Edits to a nanobody designed against cobalt-precorrin 5A hydrolase

The starting design is a nanobody that meets Acetobacter cobalt-precorrin 5A hydrolase with CDR2, the adjoining framework and CDR3. All structures are computed, and every outcome comes from comparing predicted interfaces rather than from measurement.

Target: MIFLGLGWNSRATLAQAQACIARALAYHSGKELSALAVPAFRHATNLPLQVANCLGIRIVWVELAAMQQMNAHCQTVSARSMQHTGVASVSEACALVAAGPQGKLIVPRCSMNGVTCAVAEGDI

Starting design: DVQLVESGGGLVQPGGSLRLSCAASGRTSSIDAMGWFRQAPGKEREFIGAISLKFDTEYYALSEYGRFTISRDNSKNTLYLQMNSLRPEDTAVYYCAAGSEDILDPSYPPDYWGQGTLVTVSS

Here is the predicted structure of the unmutated complex.
């Protein structure tokens, strides 16, 4: 199963998120996305719902403590994210948490216009 | 076009520190990110870290986070790499790179590369 992790700044638009997601998925072999994985602390924002609706997939809300436990499994570290939340990479951590204990990054962090994306594959 | 010139490489003892500089010149308004890579003899070039010039945010390879710090001057024309707690395994040619927002994206690799500066960590 394939999970898309998303991180964004407060000014990100739906179009900017869609562009970043399209780039991240360009390396994917065509398996369908199972879910959009996003930080639970962003639950009051509209962007995750808009993205999930456009992709036709469900949302996995990832808890901060679970993201922090993924730091050693991320490939990159954002200094700002580490300082503010203790999470190495929000997009990578969200994708990995959603993919489960056997999950692996298949697309590491990529970014476009203040949006970051990562893709992880779970057991199936 | 953009030109990148690295400097500050040299010989340093294990446990030592070194600061690399990358001077950017030319049409620098066309670049959105700058970063550092290194290549040891016989090995593939590896990512160290980068900064988004648009958002002024830093990101690093996990293995280098904490030891290496990227910064730039207020003019935004010079990128620095501060390397601490150096080990013999850090011996490599260090390259400055510049390009679009994400220099790690394989679809949009860095447009500009410096010639490199050699760092040798040895007793």

Numbering is sequential along each chain, not by an antibody scheme. Binder E58, Y60 and L62 pair backbone to backbone with target A79, V77 and Q75, while CDR3 lies against target R23, Y27 and the stretch from R109 to N113. Each step modifies the current lead, the best design so far.

Step 1 is E101Y, replacing a glutamate that touches target M112 and hydrogen-bonds to the N113 backbone. Relative to the starting design, predicted binding is essentially unchanged, and the edit is not kept. The tyrosine rests on target R23 and M112, so added packing may offset the lost bond.

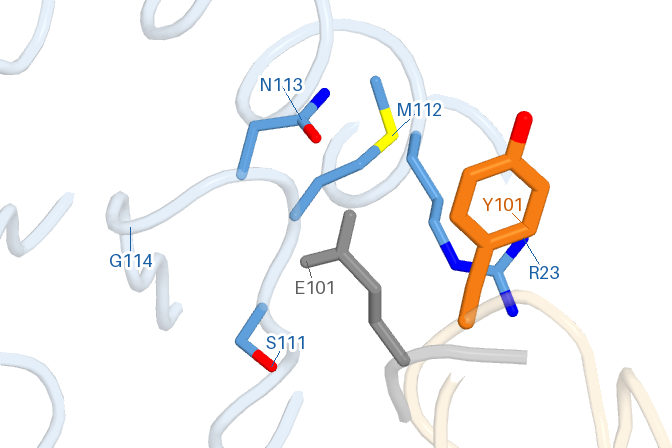
E101Y near target R23, M112 and N113, with the old side chain gray, the new one orange and target residues blue. These views use one predicted model apiece and draw its polar contacts as dashes; a bond that most other predictions lack is treated as absent in the text.

Step 2 is K54E/D102Y/L104Y. The lysine hydrogen-bonds to target N113, the aspartate forms a salt bridge with target R109, and the leucine grazes target T76. The predicted outcome for binding is a steep decline. No reliable pose emerges, so blaming the lost salt bridge is conjecture.

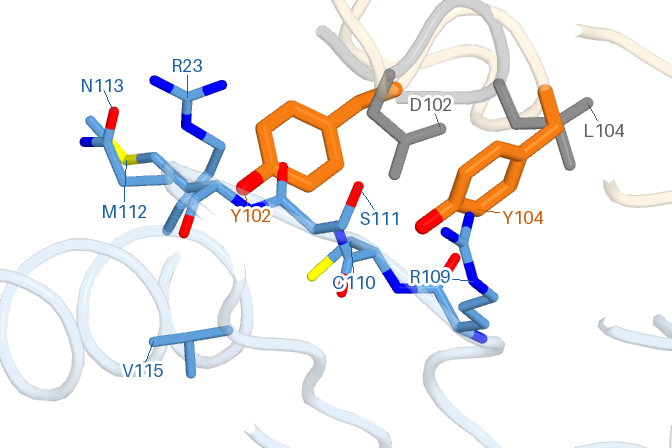
D102Y and L104Y laid onto the earlier pose, near target R23, R109 and S111.

Step 3 is F55Q, in CDR2, where the ring lies against target N113 and G114. The variant is predicted to associate more readily and becomes the current lead. The backbones of binder Q55 and D56 now hydrogen-bond to target R80, suggesting that removing the ring lets the loop settle against that helix.

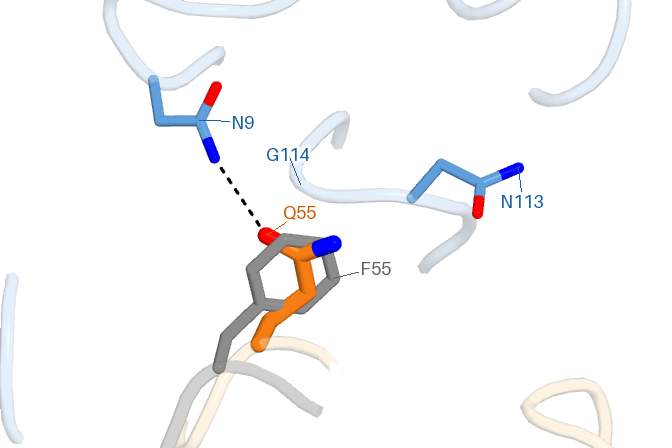
F55Q beside target N9, N113 and G114.

Step 4 is E101L/P106Y/S107W, in CDR3. The glutamate bonds to the target N113 backbone, the proline sits on target P108 and R109, and the serine brushes target P108. Relative to the current lead, predicted binding deteriorates sharply. The pose is uncertain, though two large rings may crowd this surface.

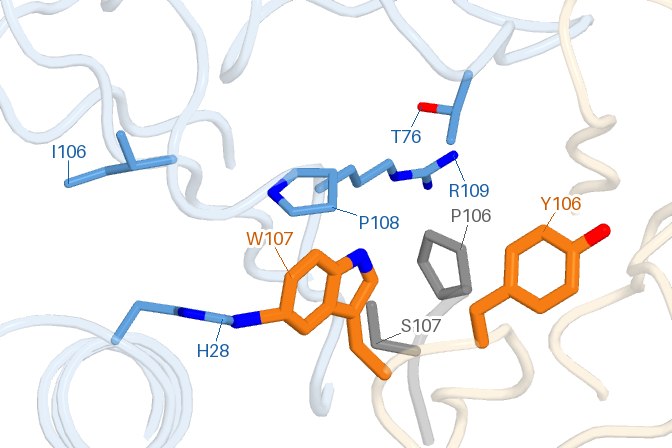
P106Y and S107W near target T76, P108 and R109.

Step 5 is Q55E/L104I/D105E. The glutamine and leucine backbones bond to target R80 and R109 respectively, and the aspartate pairs with target R23 and bonds to Y27 and S111. The computed outcome for binding is a large decline. Without a dependable pose, no single edit can be blamed.

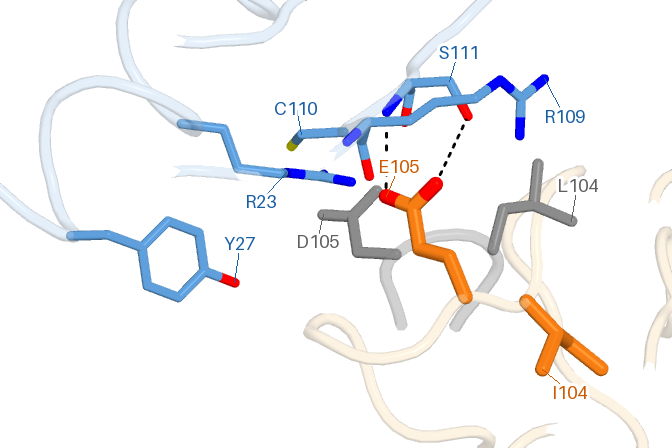
D105E and L104I near target R23, Y27 and S111.

Step 6 is L104I/S107Y. The leucine contacts target R109 and S111, while the serine scarcely reaches target P108. The variant is expected to associate more readily than the current lead, and both edits are kept. Binder Y107 packs against target Y27 and P108, whereas the isoleucine only grazes target S111. Ring packing plausibly supplies the gain, although it is not tested alone.

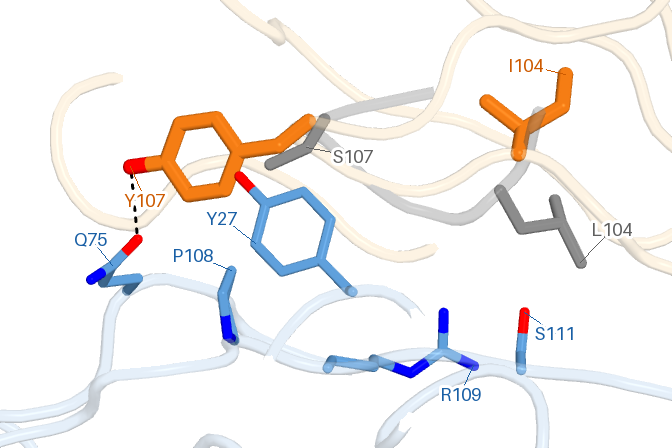
S107Y and L104I beside target Y27, P108 and S111.

Step 7 is Q55E/T57E/D105Q. The glutamine contacts target N9, R80 and G114, the threonine leans on target R80, and the aspartate pairs with target R23. Predicted binding improves, and all three edits carry forward. Binder E55 gains a salt bridge to target R11, binder E57 pairs with target R109 and bonds to S78, and binder Q105 has no steady contact. Matching acids to arginines probably helps, and Q55E, also present in step 5, appears acceptable in this combination.

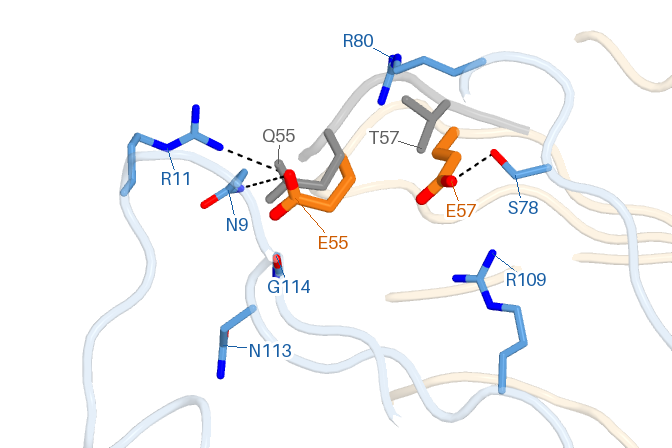
Q55E and T57E among target R11, S78, R80 and R109.

Step 8 is Y59Q, removing a CDR2 ring that rests on target R109. The predicted outcome for binding is a decline. The glutamine bonds to target S78 and R109, but binder D102 loses contacts with target R23 and S111. The new bonds may not repay those losses and the missing ring.

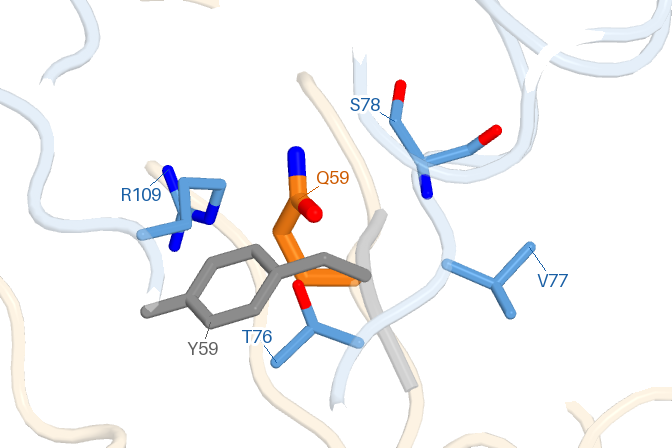
Y59Q beside target S78 and R109.

Step 9 is D32N/E57T/Y108E. The CDR1 aspartate has no steady contact, the glutamate engages target S78, R80 and R109, and the tyrosine covers target R23 and P108 to C110. The variant is predicted to associate far less readily than the current lead. The pose shifts, and although binder E108 pairs with target R23, the threonine keeps only its packing on target R80. Losing the CDR2 salt bridge and the broad tyrosine contact may both matter.

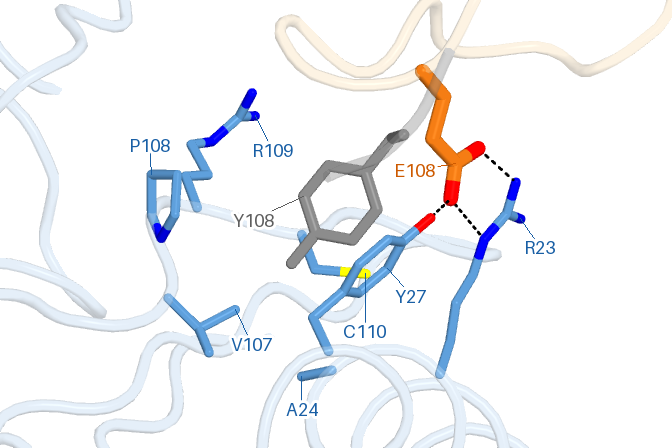
Y108E near target R23, Y27 and P108.

Step 10 is E57I/E101D. The first glutamate bonds to target S78 and R109, and the second rests on target R23 and M112. Relative to the current lead, modelled binding deteriorates. The aspartate gains a salt bridge to target R23, but the isoleucine merely packs against target R80, again suggesting that binder position 57 needs its polar contacts.

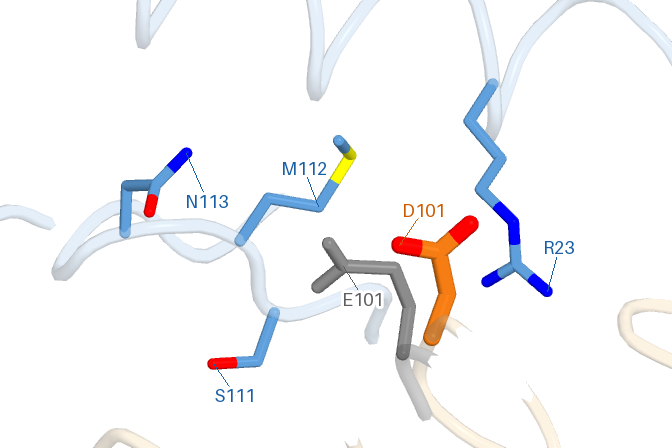
E101D beside target R23 and M112.

Step 11 is Y59Q/G99S/P109Y. The tyrosine lies on target R109, and neither CDR3 residue makes steady contact. The predicted outcome for binding is an improvement, and this becomes the current lead. Binder Q59 packs against target R109 and bonds to S111, while binder D102 moves to the target N113 backbone. Since Y59Q alone was unfavorable, one or both companion edits presumably help, perhaps by reshaping CDR3, but neither gains a contact that explains it.

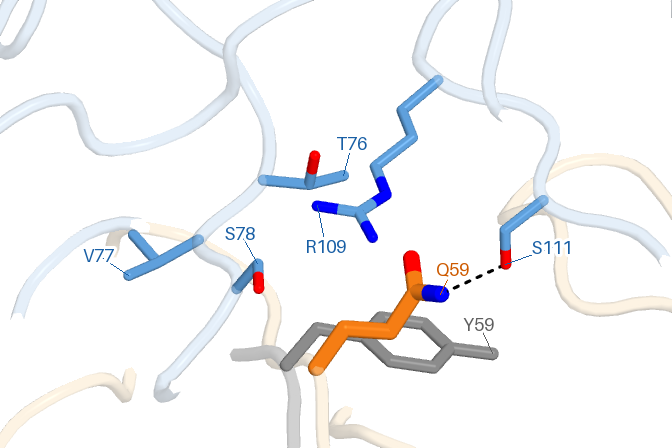
Y59Q beside target R109 and S111.

Step 12 is E57Q/I104Y/Y107V. The glutamate now pairs with target R80 and R109, the isoleucine shares a backbone bond with target S111, and the tyrosine covers target Y27 and P108. The variant is expected to associate much less readily. The backbone bond survives, but the neutral glutamine forms neither salt bridge and the valine misses target P108, both plausible costs.

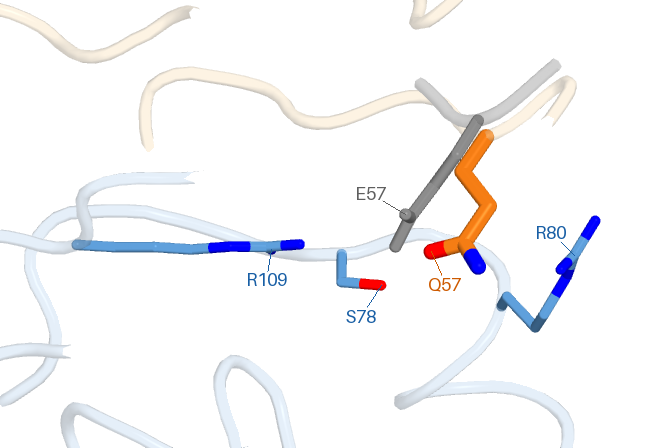
E57Q among target S78, R80 and R109.

Step 13 is D102S/I104L/P106R. The aspartate bonds to target N113, the isoleucine bonds to target S111, and the proline touches target T76 and P108. Against the current lead, predicted binding deteriorates greatly. The serine only brushes target S111 and the other two lose steady contact, suggesting that this part of CDR3 loosens.

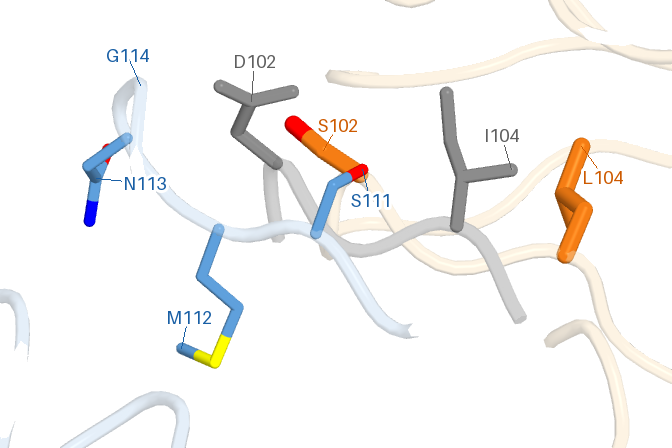
D102S and I104L near target S111 and N113.

Step 14 is E58R/I103P/Y107Q. The glutamate backbone pairs with target A79, the isoleucine rests on target R23 and C110, and the tyrosine on target Y27 and P108. The computed outcome for binding is a large decline. The arginine and glutamine preserve those contacts, but the proline just grazes target S111, and binder E55 loses target N9, R11 and G114. Proline may distort the loop, with effects reaching CDR2.

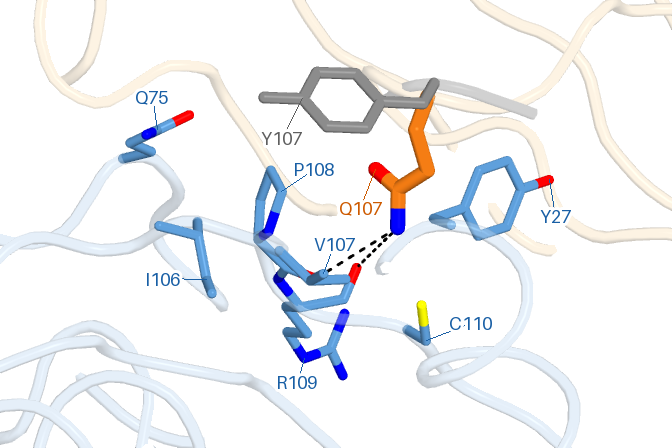
Y107Q beside target Y27, P108 and R109.

Step 15 is E101I/Y107D/Y108D. The glutamate pairs with target R23, the first tyrosine covers target Y27 and P108, and the second skims target R23 and Y27. The variant is predicted to associate far less readily than the current lead. Binder D108 bonds to target R23 and Y27, but the other two new residues hardly make contact. A relocated salt bridge seemingly cannot replace the lost packing.

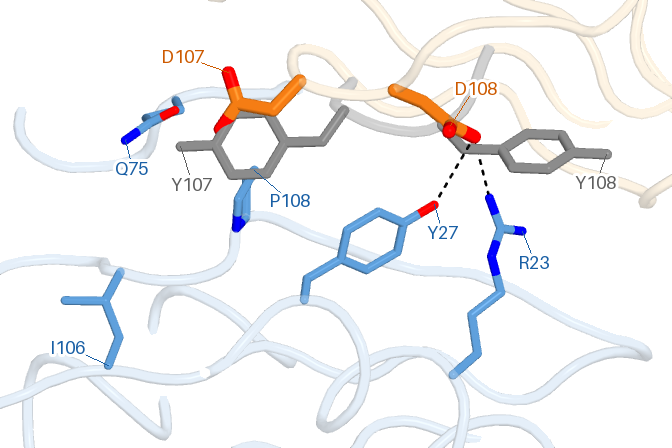
Y107D and Y108D near target R23, Y27 and P108.

Step 16 is Q59R/I104H/Y107I. The glutamine contacts target R109 and S111, the isoleucine bonds to target S111, and the tyrosine lies on target Y27 and P108. Predicted binding deteriorates severely. No trustworthy pose results, though repulsion between the new arginine and target R109 is one possible cause.

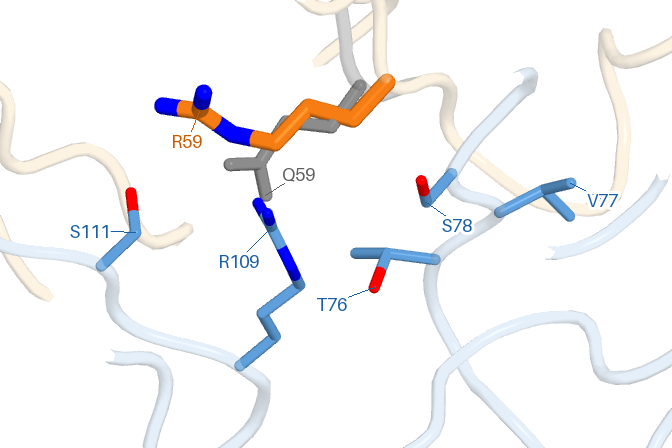
Q59R near target S78, R109 and S111.

Step 17 is K54A/E57L. The lysine lightly touches target N113, and the glutamate bonds to target S78, R80 and R109. The modelled outcome for binding is a decline. The alanine has no steady contact and the leucine only packs against target R80, so the lost acid is the likelier cause.

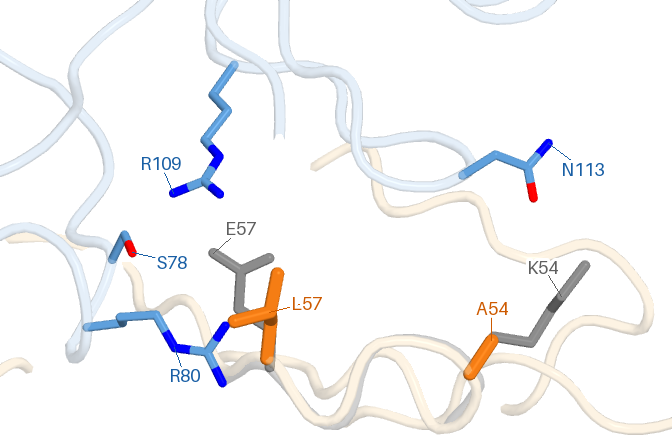
E57L and K54A near target R80, R109 and N113.

Step 18 is I103P/Y107S/Y109E. The isoleucine sits on target R23 and C110, the first tyrosine sits on target Y27 and P108, and the second has no steady partner. The variant is predicted to associate much less readily than the current lead. The proline shifts to target S111, the serine makes only glancing contact, and the glutamate finds no partner. Binder E55 again loses target N9 and R11, echoing step 14, but the effects of adding proline and removing the ring cannot be separated.

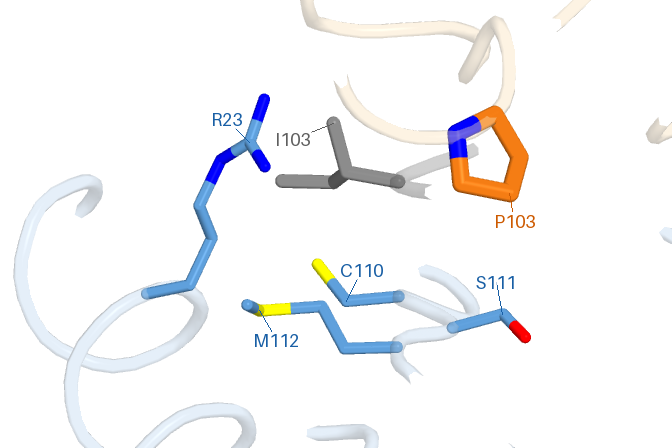
I103P near target R23, C110 and S111.

The best design is that of step 11, which carries F55E/T57E/Y59Q/G99S/L104I/D105Q/S107Y/P109Y. Its interface is modelled with confidence, and it is predicted to bind far better than the start.

Final design: DVQLVESGGGLVQPGGSLRLSCAASGRTSSIDAMGWFRQAPGKEREFIGAISLKEDEEQYALSEYGRFTISRDNSKNTLYLQMNSLRPEDTAVYYCAASSEDIIQPYYYPDYWGQGTLVTVSS

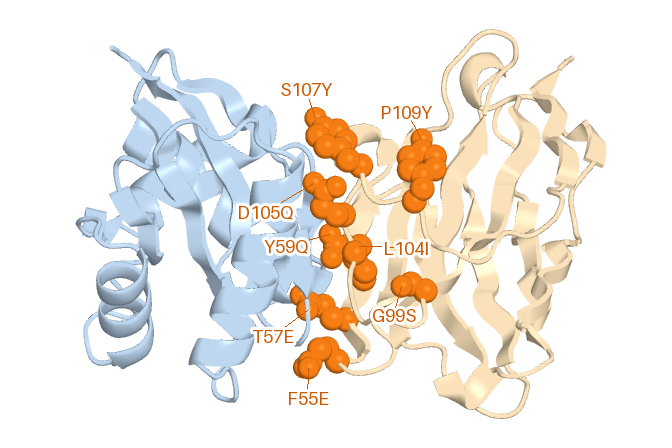
The final complex, with the target pale blue, the binder pale orange and side chains that differ from the start as orange spheres.

The predictions favor an acidic CDR2 facing this target's arginines, with binder E55 at target R11 and binder E57 between target R80 and R109. Alongside, binder positions 58, 60 and 62 pair with the target backbone, and the hydrophobic side chains of binder L62 and Y65 cover target V77. In CDR3, the favored arrangement has an acid at 101 near target R23, backbone bonds from 102 and 104 to target N113 and S111, isoleucine at 103, proline at 106, and tyrosine at 107 against target Y27 and P108. The predictions disfavor neutralizing binder E57, removing the ring at 107, placing proline at 103 or putting a large side chain at 106, although each of these cautions rests on edits made in combination.